Interviewer: A helix glutamate, met by two antibody tyrosines and an arginine, marks this site on the archaeal molybdopterin synthase sulfur carrier subunit.

The target: MNIKIRAFGRYKDLMGKSEIKIKLKKGKTIWDVIDLLTEKYPILEKEKRFIIVSRNHTYASLETKLQDGDVITIFPPIVSGG

The starting antibody Fv: VH: EVKLLESGPGLVQPSQTLSLTCTVSGFFLTDYRISWVRQPPGKGLEWIAAIETDGSTYYNSALKSRLSINRDTSKSQVFLKMNSLQTEDTAIYFCTRSSQNSTPYYWGPGTMVTVSS VL: DIQMTQSPPSLSASLGDKVTITCQASQDDDDDDAWYQQKPGKAPRQLIRYDDPNFLGTPSRFSGSGSGRDFSFSISNVASEDIASYYCLQADDRWTFGAGTKLEIK

Backbone model:
Amino acid sequence: MNIKIRAFGRYKDLMGKSEIKIKLKKGKTIWDVIDLLTEKYPILEKEKRFIIVSRNHTYASLETKLQDGDVITIFPPIVSGG
Amino acid sequence: EVKLLESGPGLVQPSQTLSLTCTVSGFFLTDYRISWVRQPPGKGLEWIAAIETDGSTYYNSALKSRLSINRDTSKSQVFLKMNSLQTEDTAIYFCTRSSQNSTPYYWGPGTMVTVSS
Amino acid sequence: DIQMTQSPPSLSASLGDKVTITCQASQDDDDDDAWYQQKPGKAPRQLIRYDDPNFLGTPSRFSGSGSGRDFSFSISNVASEDIASYYCLQADDRWTFGAGTKLEIK
Repeated sequence: MNIKIRAFGRYKDLMGKSEIKIKLKKGKTIWDVIDLLTEKYPILEKEKRFIIVSRNHTYASLETKLQDGDVITIFPPIVSGG
Repeated sequence: EVKLLESGPGLVQPSQTLSLTCTVSGFFLTDYRISWVRQPPGKGLEWIAAIETDGSTYYNSALKSRLSINRDTSKSQVFLKMNSLQTEDTAIYFCTRSSQNSTPYYWGPGTMVTVSS
Repeated sequence: DIQMTQSPPSLSASLGDKVTITCQASQDDDDDDAWYQQKPGKAPRQLIRYDDPNFLGTPSRFSGSGSGRDFSFSISNVASEDIASYYCLQADDRWTFGAGTKLEIK
């Protein structure tokens, strides 16, 4: 199945692109997408538990199963206030 | 940085029990499956055991009666025991990390175990 | 359990050749597969997974294909640094590696 990955904030700067396309076998989850990204961008490994994700414009859990054509957006953790 | 490091006794005698430790860093054992894979000298890779994120275990069917895999998540350690060692158990033993139902990308450097009188 | 039949067990190639290694699983399933390169004294290195090998930084002269029970792995423009053993893997609850293919340069 074909998945699009979009990134916001510092993750967009890290990837150097607004969008990446990947192929995954059926039965994979958003966690599997994040794991694949940490292999290319190792700095993401320490943030893996805190990454905010959406699936097709809706916030989603990392355990959410993917479907062909899904758009996954990753956001850095929001730290509001100071 | 993701790292795995195997440690073990090096030389053991037949009939003894092998105890191996995989010490990991850069990730939590509750997030990843850890597998043990061995390789006899000059031969291929053989998967022998795994422990899942929830602590469930899987074993190579031919070796299951002699194997036990456990972990201490607070120490970031995974333990493999193999009873009743034979000379055929001589191999390099690797630990490796994967997501559930996925192929491994990160491997330890391996530790050599020689079973000899 | 799944059996993996990997062919050939060894290859002797000239520099610049294209070589192909195949694996066949005893059962068709939806589990992940991958190809590994192992140089003497080193841990296996993942070269190909079912996804794009360029994503992992694997040189483009390495390629993989397959579906169901049949998987192939090719090296185009074989170079001296490709001297290694190559293994397929099918990952389920229990993993099954192919028996391996030793590549030598003549």

Designer: Structures and the effects of edits are all computed predictions, not measurements. Numbering is sequential along each chain; residues labelled heavy or light are the binder's, and the rest are the target's.

Interviewer: Heavy D31 touches W31 and pairs with R49, while heavy N101 has a backbone hydrogen bond with K28. After heavy D31Q and heavy N101W, is binding up, down or flat?

Designer: Down, in the prediction, with no reliable pose. Losing the charge or adding bulk could be responsible.

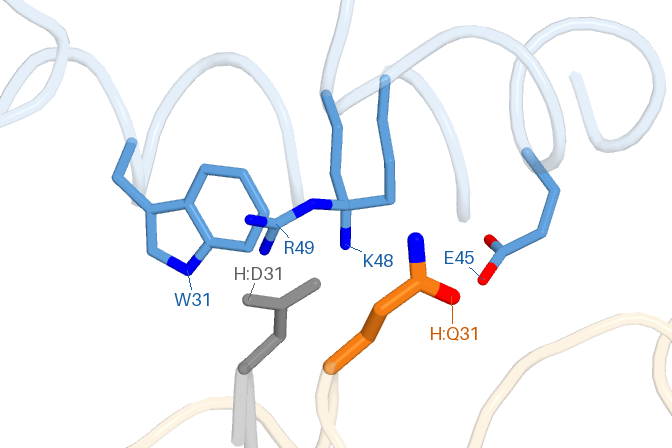
Heavy D31Q near W31 and R49, with the old side chain gray, the new orange and target residues blue. The close-ups each come from a single predicted structure, whose polar contacts are dashed; the text follows the consensus of the predictions, so the two can differ.

Interviewer: Heavy F28 rests on R49, light D31 bonds to K25, and light Y50 touches L24 and K25. Do heavy F28S, light D31S and light Y50L make a better or worse binder?

Designer: A worse one, as modelled. Its placement is uncertain, but removing two rings probably costs packing.

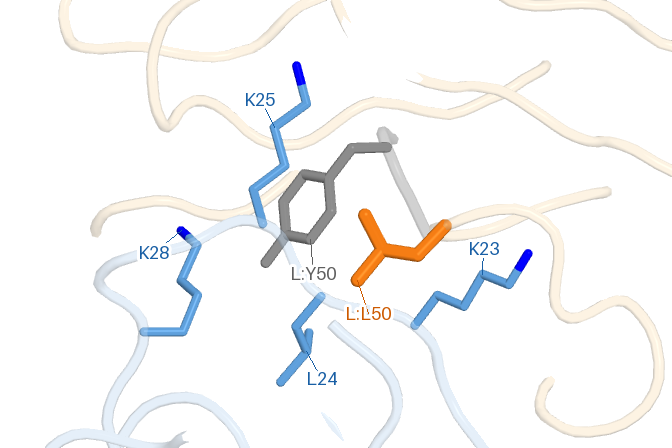
Light Y50L near L24 and K25.

Interviewer: Heavy E52 has no steady contact, heavy Q100 grazes D32, and heavy N101 bonds to K28. Weaker or stronger with heavy E52L, Q100H and N101H?

Designer: Neither, by prediction, so the parent sequence stays. The histidines only brush D32 and K28, the leucine finds no partner, and light F55 loses L37. That K28 bond seems dispensable.

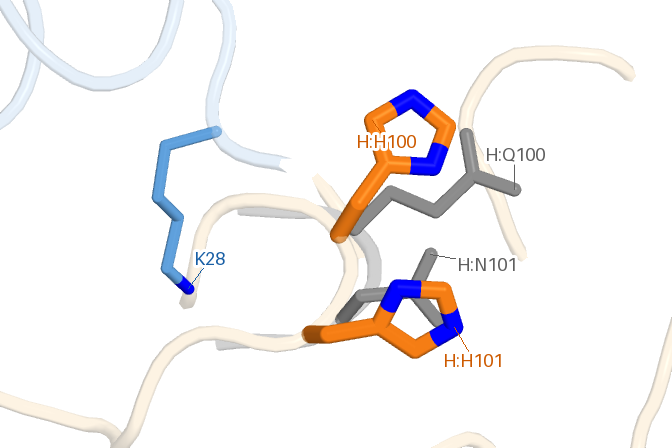
Heavy Q100H and N101H near K28.

Interviewer: Do heavy E52D, heavy N101G and light D29I strengthen binding? Only the asparagine has a steady partner, K28.

Designer: No, predicted binding weakens, and no clear pose emerges. Glycine may loosen heavy CDR3 where histidine does not.

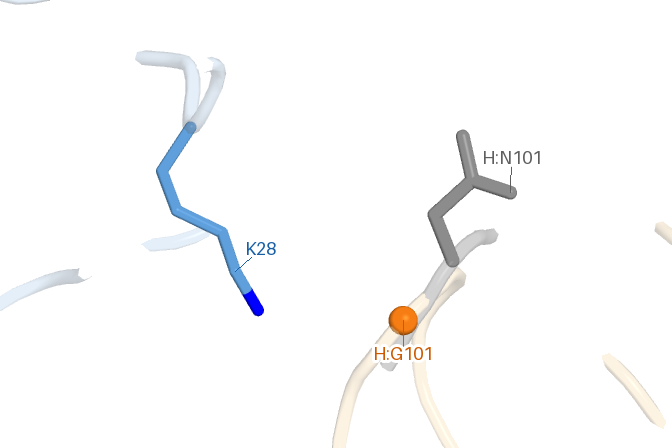
Heavy N101G near K28.

Interviewer: Heavy S102E, light D31Q and light Y50Q change a residue grazing K28 and two touching K25. Up, down or flat?

Designer: Down, as computed, without a dependable structure. Both trials replacing light D31 and light Y50 lose ground, so either might matter.

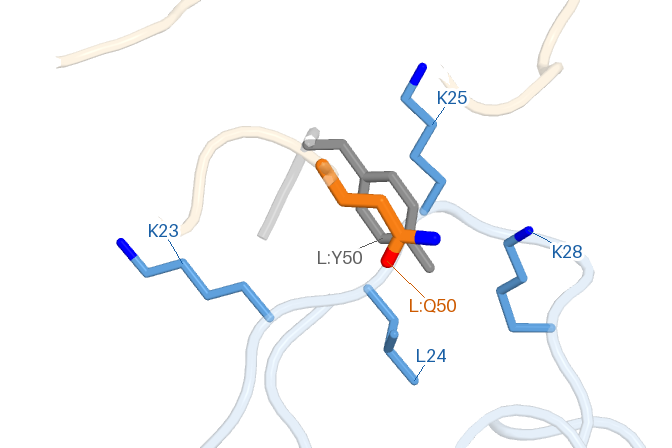
Light Y50Q near L24 and K25.

Interviewer: Heavy D31 pairs with R49, light D32 with K28, and light F55 lies against I20, I22, L36, L37 and K40. Better or worse with heavy D31L, light D32T and light F55Y?

Designer: Predicted worse, with the pose unresolved. Two salt-bridging acids go, and a hydroxyl may suit that greasy patch poorly.

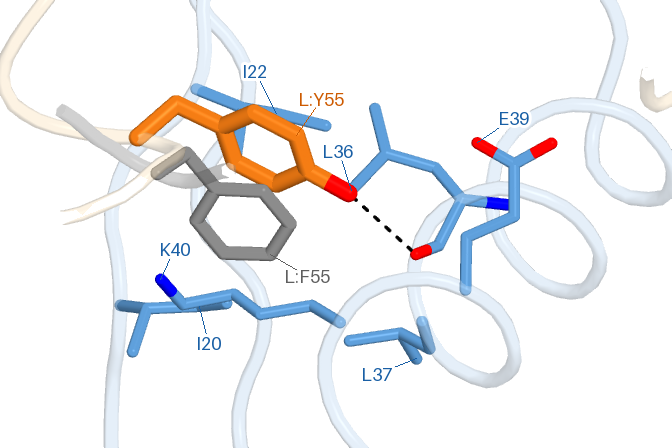
Light F55Y near I20, I22 and L36.

Interviewer: Heavy D31E and light D33E lengthen the partners of R49 and K25, and light D52Y replaces an acid without steady contacts. Weaker or stronger?

Designer: Stronger in the model, and this becomes the parent sequence. Heavy E31 reaches both K48 and R49, light E33 keeps K25, and light Y52 lies against K23 and L36. The added reach and packing plausibly outweigh contacts lost by heavy T30 and light Y50.

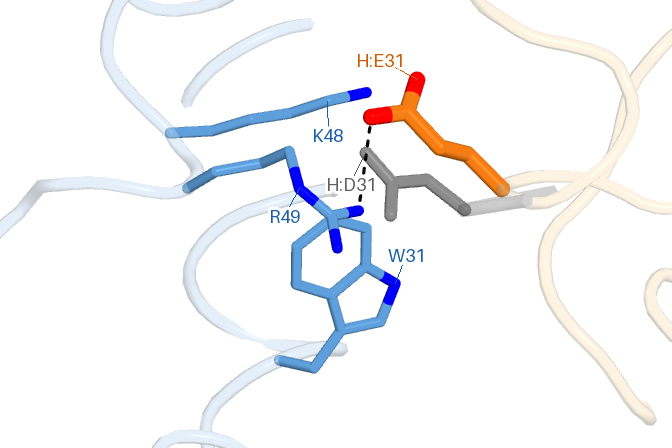
Heavy D31E near K48 and R49.

Interviewer: Heavy Y106 skims T38 and E39, and light Y52 covers K23 and L36. Do heavy Y106F and light Y52L strengthen binding?

Designer: No, it is expected to weaken. Without a trustworthy pose, contacts cannot say whether the lost hydroxyl or the lost ring matters.

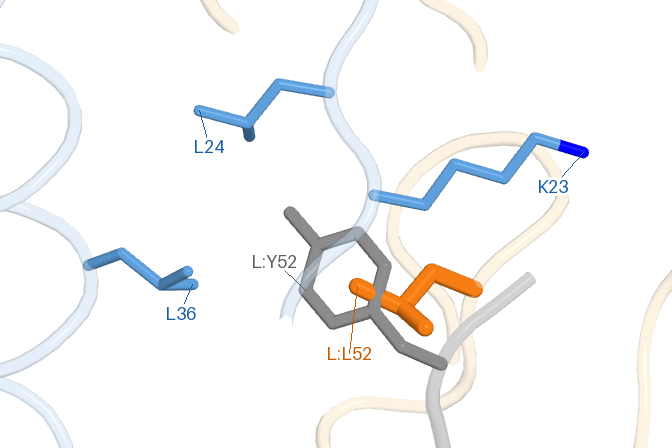
Light Y52L near K23 and L36.

Interviewer: Heavy Y105T changes a ring lying on E39, and light Y52M the one on K23 and L36. Up, down or flat?

Designer: Predicted down. Threonine adds a hydrogen bond to E39, but methionine keeps only L36, and light R49 and light Y50 lose packing. Broad rings may fill this surface better.

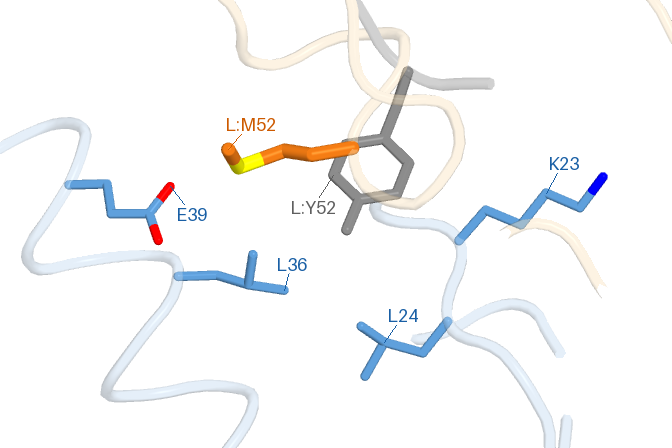
Light Y52M near K23 and L36.

Interviewer: Heavy Y106 skims T38 and E39, and light N54 grazes K40. Better or worse with heavy Y106G and light N54G?

Designer: Worse, as computed, with no settled pose. Those contacts are marginal, so extra loop flexibility may be the cost.

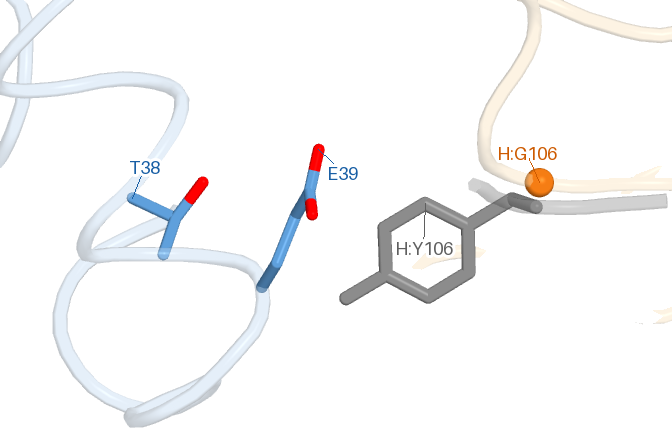
Heavy Y106G near T38 and E39.

Interviewer: Heavy Y32 touches W31, D35 and K48, heavy N101 bonds to K28, and light D29 has no steady partner. Weaker or stronger with heavy Y32R, heavy N101H and light D29I?

Designer: Predicted stronger, so all three enter the parent sequence. The pose shifts, and heavy R32 forms salt bridges with D35 and E45 and a hydrogen bond with T38, despite nearby K48. Heavy R97 releases D35, and light D32 releases K28. With the histidine only brushing K28 and the isoleucine unengaged, arginine meeting the acids is the likeliest cause, though no trial isolates it.

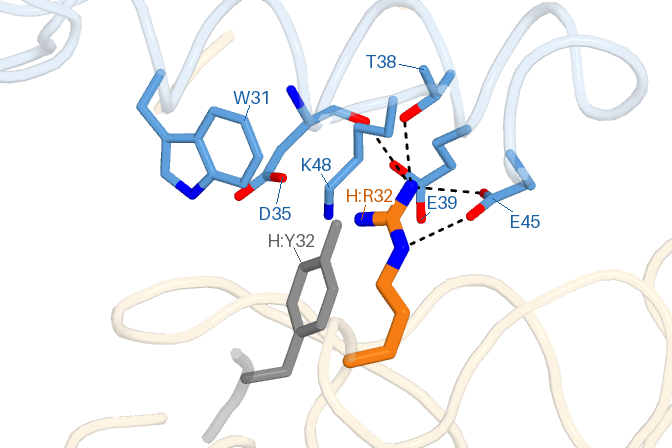
Heavy Y32R near D35, T38 and E45.

Interviewer: Heavy G26 grazes P42, E45 and K46, and heavy H101 grazes K28. Light Y52 now touches L24, L36 and the backbone of target D32. Do heavy G26N, heavy H101Q and light Y52R strengthen binding?

Designer: No, modelled binding gets far weaker. The glutamine reaches K23 and L36, but the asparagine is unengaged, the new arginine merely skims K21 through K23, and light R49 loses E39. A positive charge may fit badly beside those lysines.

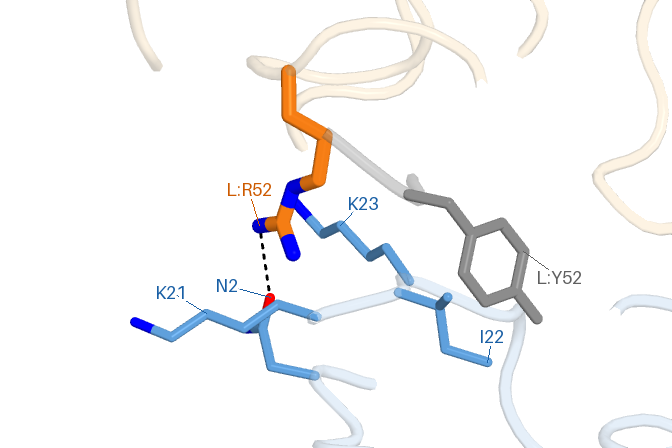
Light Y52R near K21, I22 and K23, with the old binder laid onto the new pose.

Interviewer: Heavy E31 bonds to K48 and R49, and light D51 pairs with K28. After heavy E31D and light D51E, up, down or flat?

Designer: Up, by prediction, and both join the parent sequence. Heavy D31 keeps R49 and rests on K48. Light E51 trades its salt bridge for L24 and L36, while light Y50 gains L24 and K25. Closer light-chain packing may explain the gain.

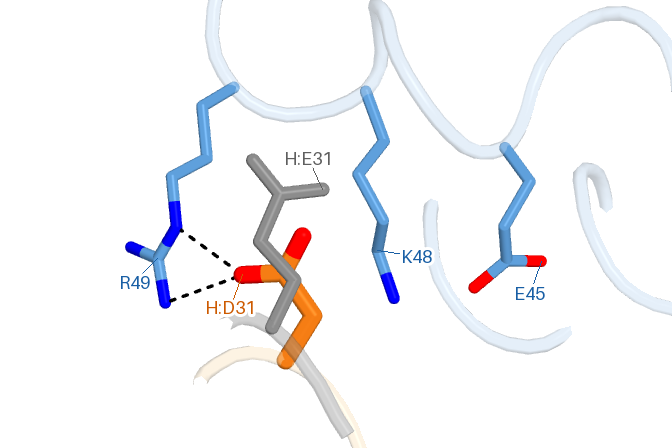
Heavy E31D near K48 and R49.

Interviewer: Heavy F28 now rests on K46, and heavy R32 bonds to D35, T38 and E45. Better or worse with heavy F28P and R32Y?

Designer: Far worse in the prediction, with no credible pose. That fits an important arginine, though proline could also distort the loop.

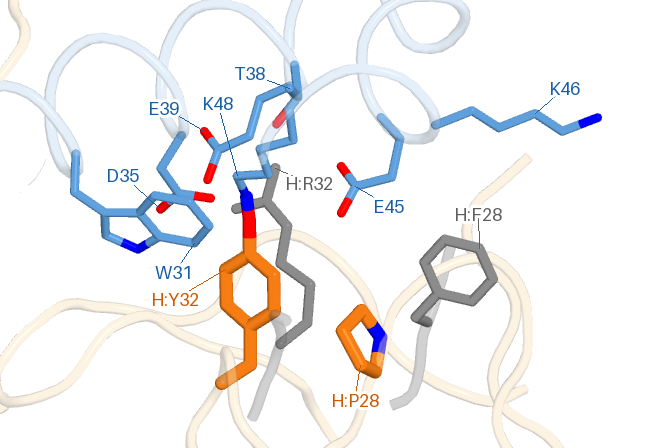
Heavy R32Y and F28P near D35, E45 and K46.

Interviewer: Heavy F28S, heavy Y105K and light F55E replace the rings on K46, E39 and the patch around I22. Weaker or stronger?

Designer: Much weaker, as modelled. The lysine still touches E39, but serine loses K46 and glutamate only grazes K40. Despite new contacts elsewhere, putting a charge at the hydrophobic patch probably hurts.

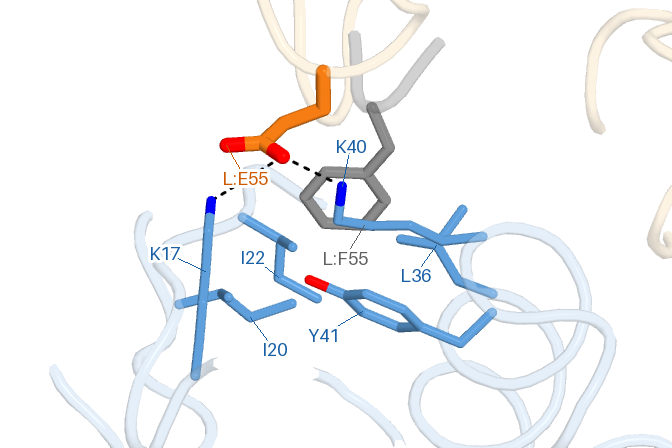
Light F55E near I20, I22, L36 and K40.

Interviewer: Heavy Y105 lies on E39, and light R49 forms a salt bridge with it. Do heavy Y105R and light R49Y strengthen binding?

Designer: No, computed binding weakens. Heavy R105 takes over the bridge, but light Y49 has no steady contact. Where the charge comes from seems to matter.

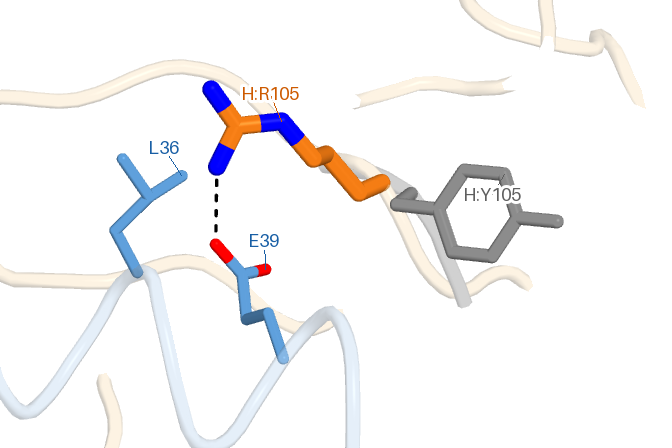
Heavy Y105R near L36 and E39.

Interviewer: Heavy F28 touches K46, heavy R97 pairs with E45, and light D32 now pairs with K25. After heavy F28D, heavy R97S and light D32T, up, down or flat?

Designer: Sharply down, in the model. The aspartate is unengaged, serine brushes E39 and threonine brushes K25. New E39 contacts from heavy R32 and heavy S99 apparently cannot replace a ring and two salt bridges.

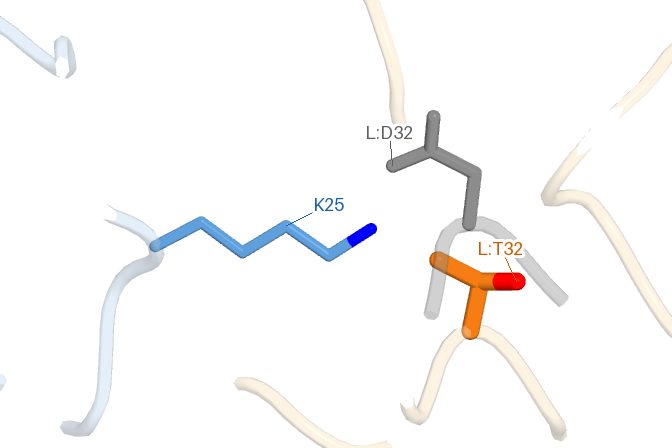
Light D32T near K25.

Interviewer: Which design comes out best?

Designer: The one carrying heavy Y32R and N101H with light D29I, D33E, D51E and D52Y. It is predicted to bind far better than the start, with moderate confidence in its interface.

Its sequence: VH: EVKLLESGPGLVQPSQTLSLTCTVSGFFLTDRRISWVRQPPGKGLEWIAAIETDGSTYYNSALKSRLSINRDTSKSQVFLKMNSLQTEDTAIYFCTRSSQHSTPYYWGPGTMVTVSS VL: DIQMTQSPPSLSASLGDKVTITCQASQDIDDDEAWYQQKPGKAPRQLIRYEYPNFLGTPSRFSGSGSGRDFSFSISNVASEDIASYYCLQADDRWTFGAGTKLEIK

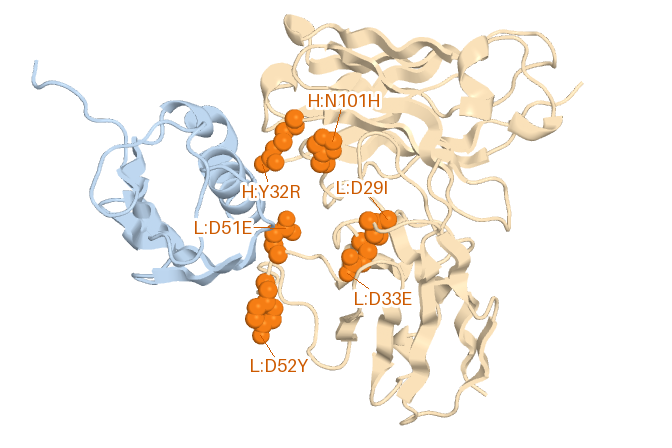
The final complex, with the target pale blue, the binder pale orange and side chains that differ from the start as orange spheres.

Interviewer: What does this target want from a binder?

Designer: The predictions favor matched charges around a hydrophobic patch. That means arginines at heavy 32 and 97 for E45 and at light 49 for E39, with acids at heavy 31 for R49 and light 32 for K25. They favor phenylalanine at light 55 against I20, I22 and L36, tyrosines at light 50 and 52 by K23, glutamate at light 51, and rings at heavy 28, 105 and 106 for K46 and E39.

Because the edits come in groups, each preference is an inference. The predictions argue against charging light 52 or 55, stripping those rings or salt bridges, moving the arginine that meets E39, and adding glycine or proline to the contacting loops.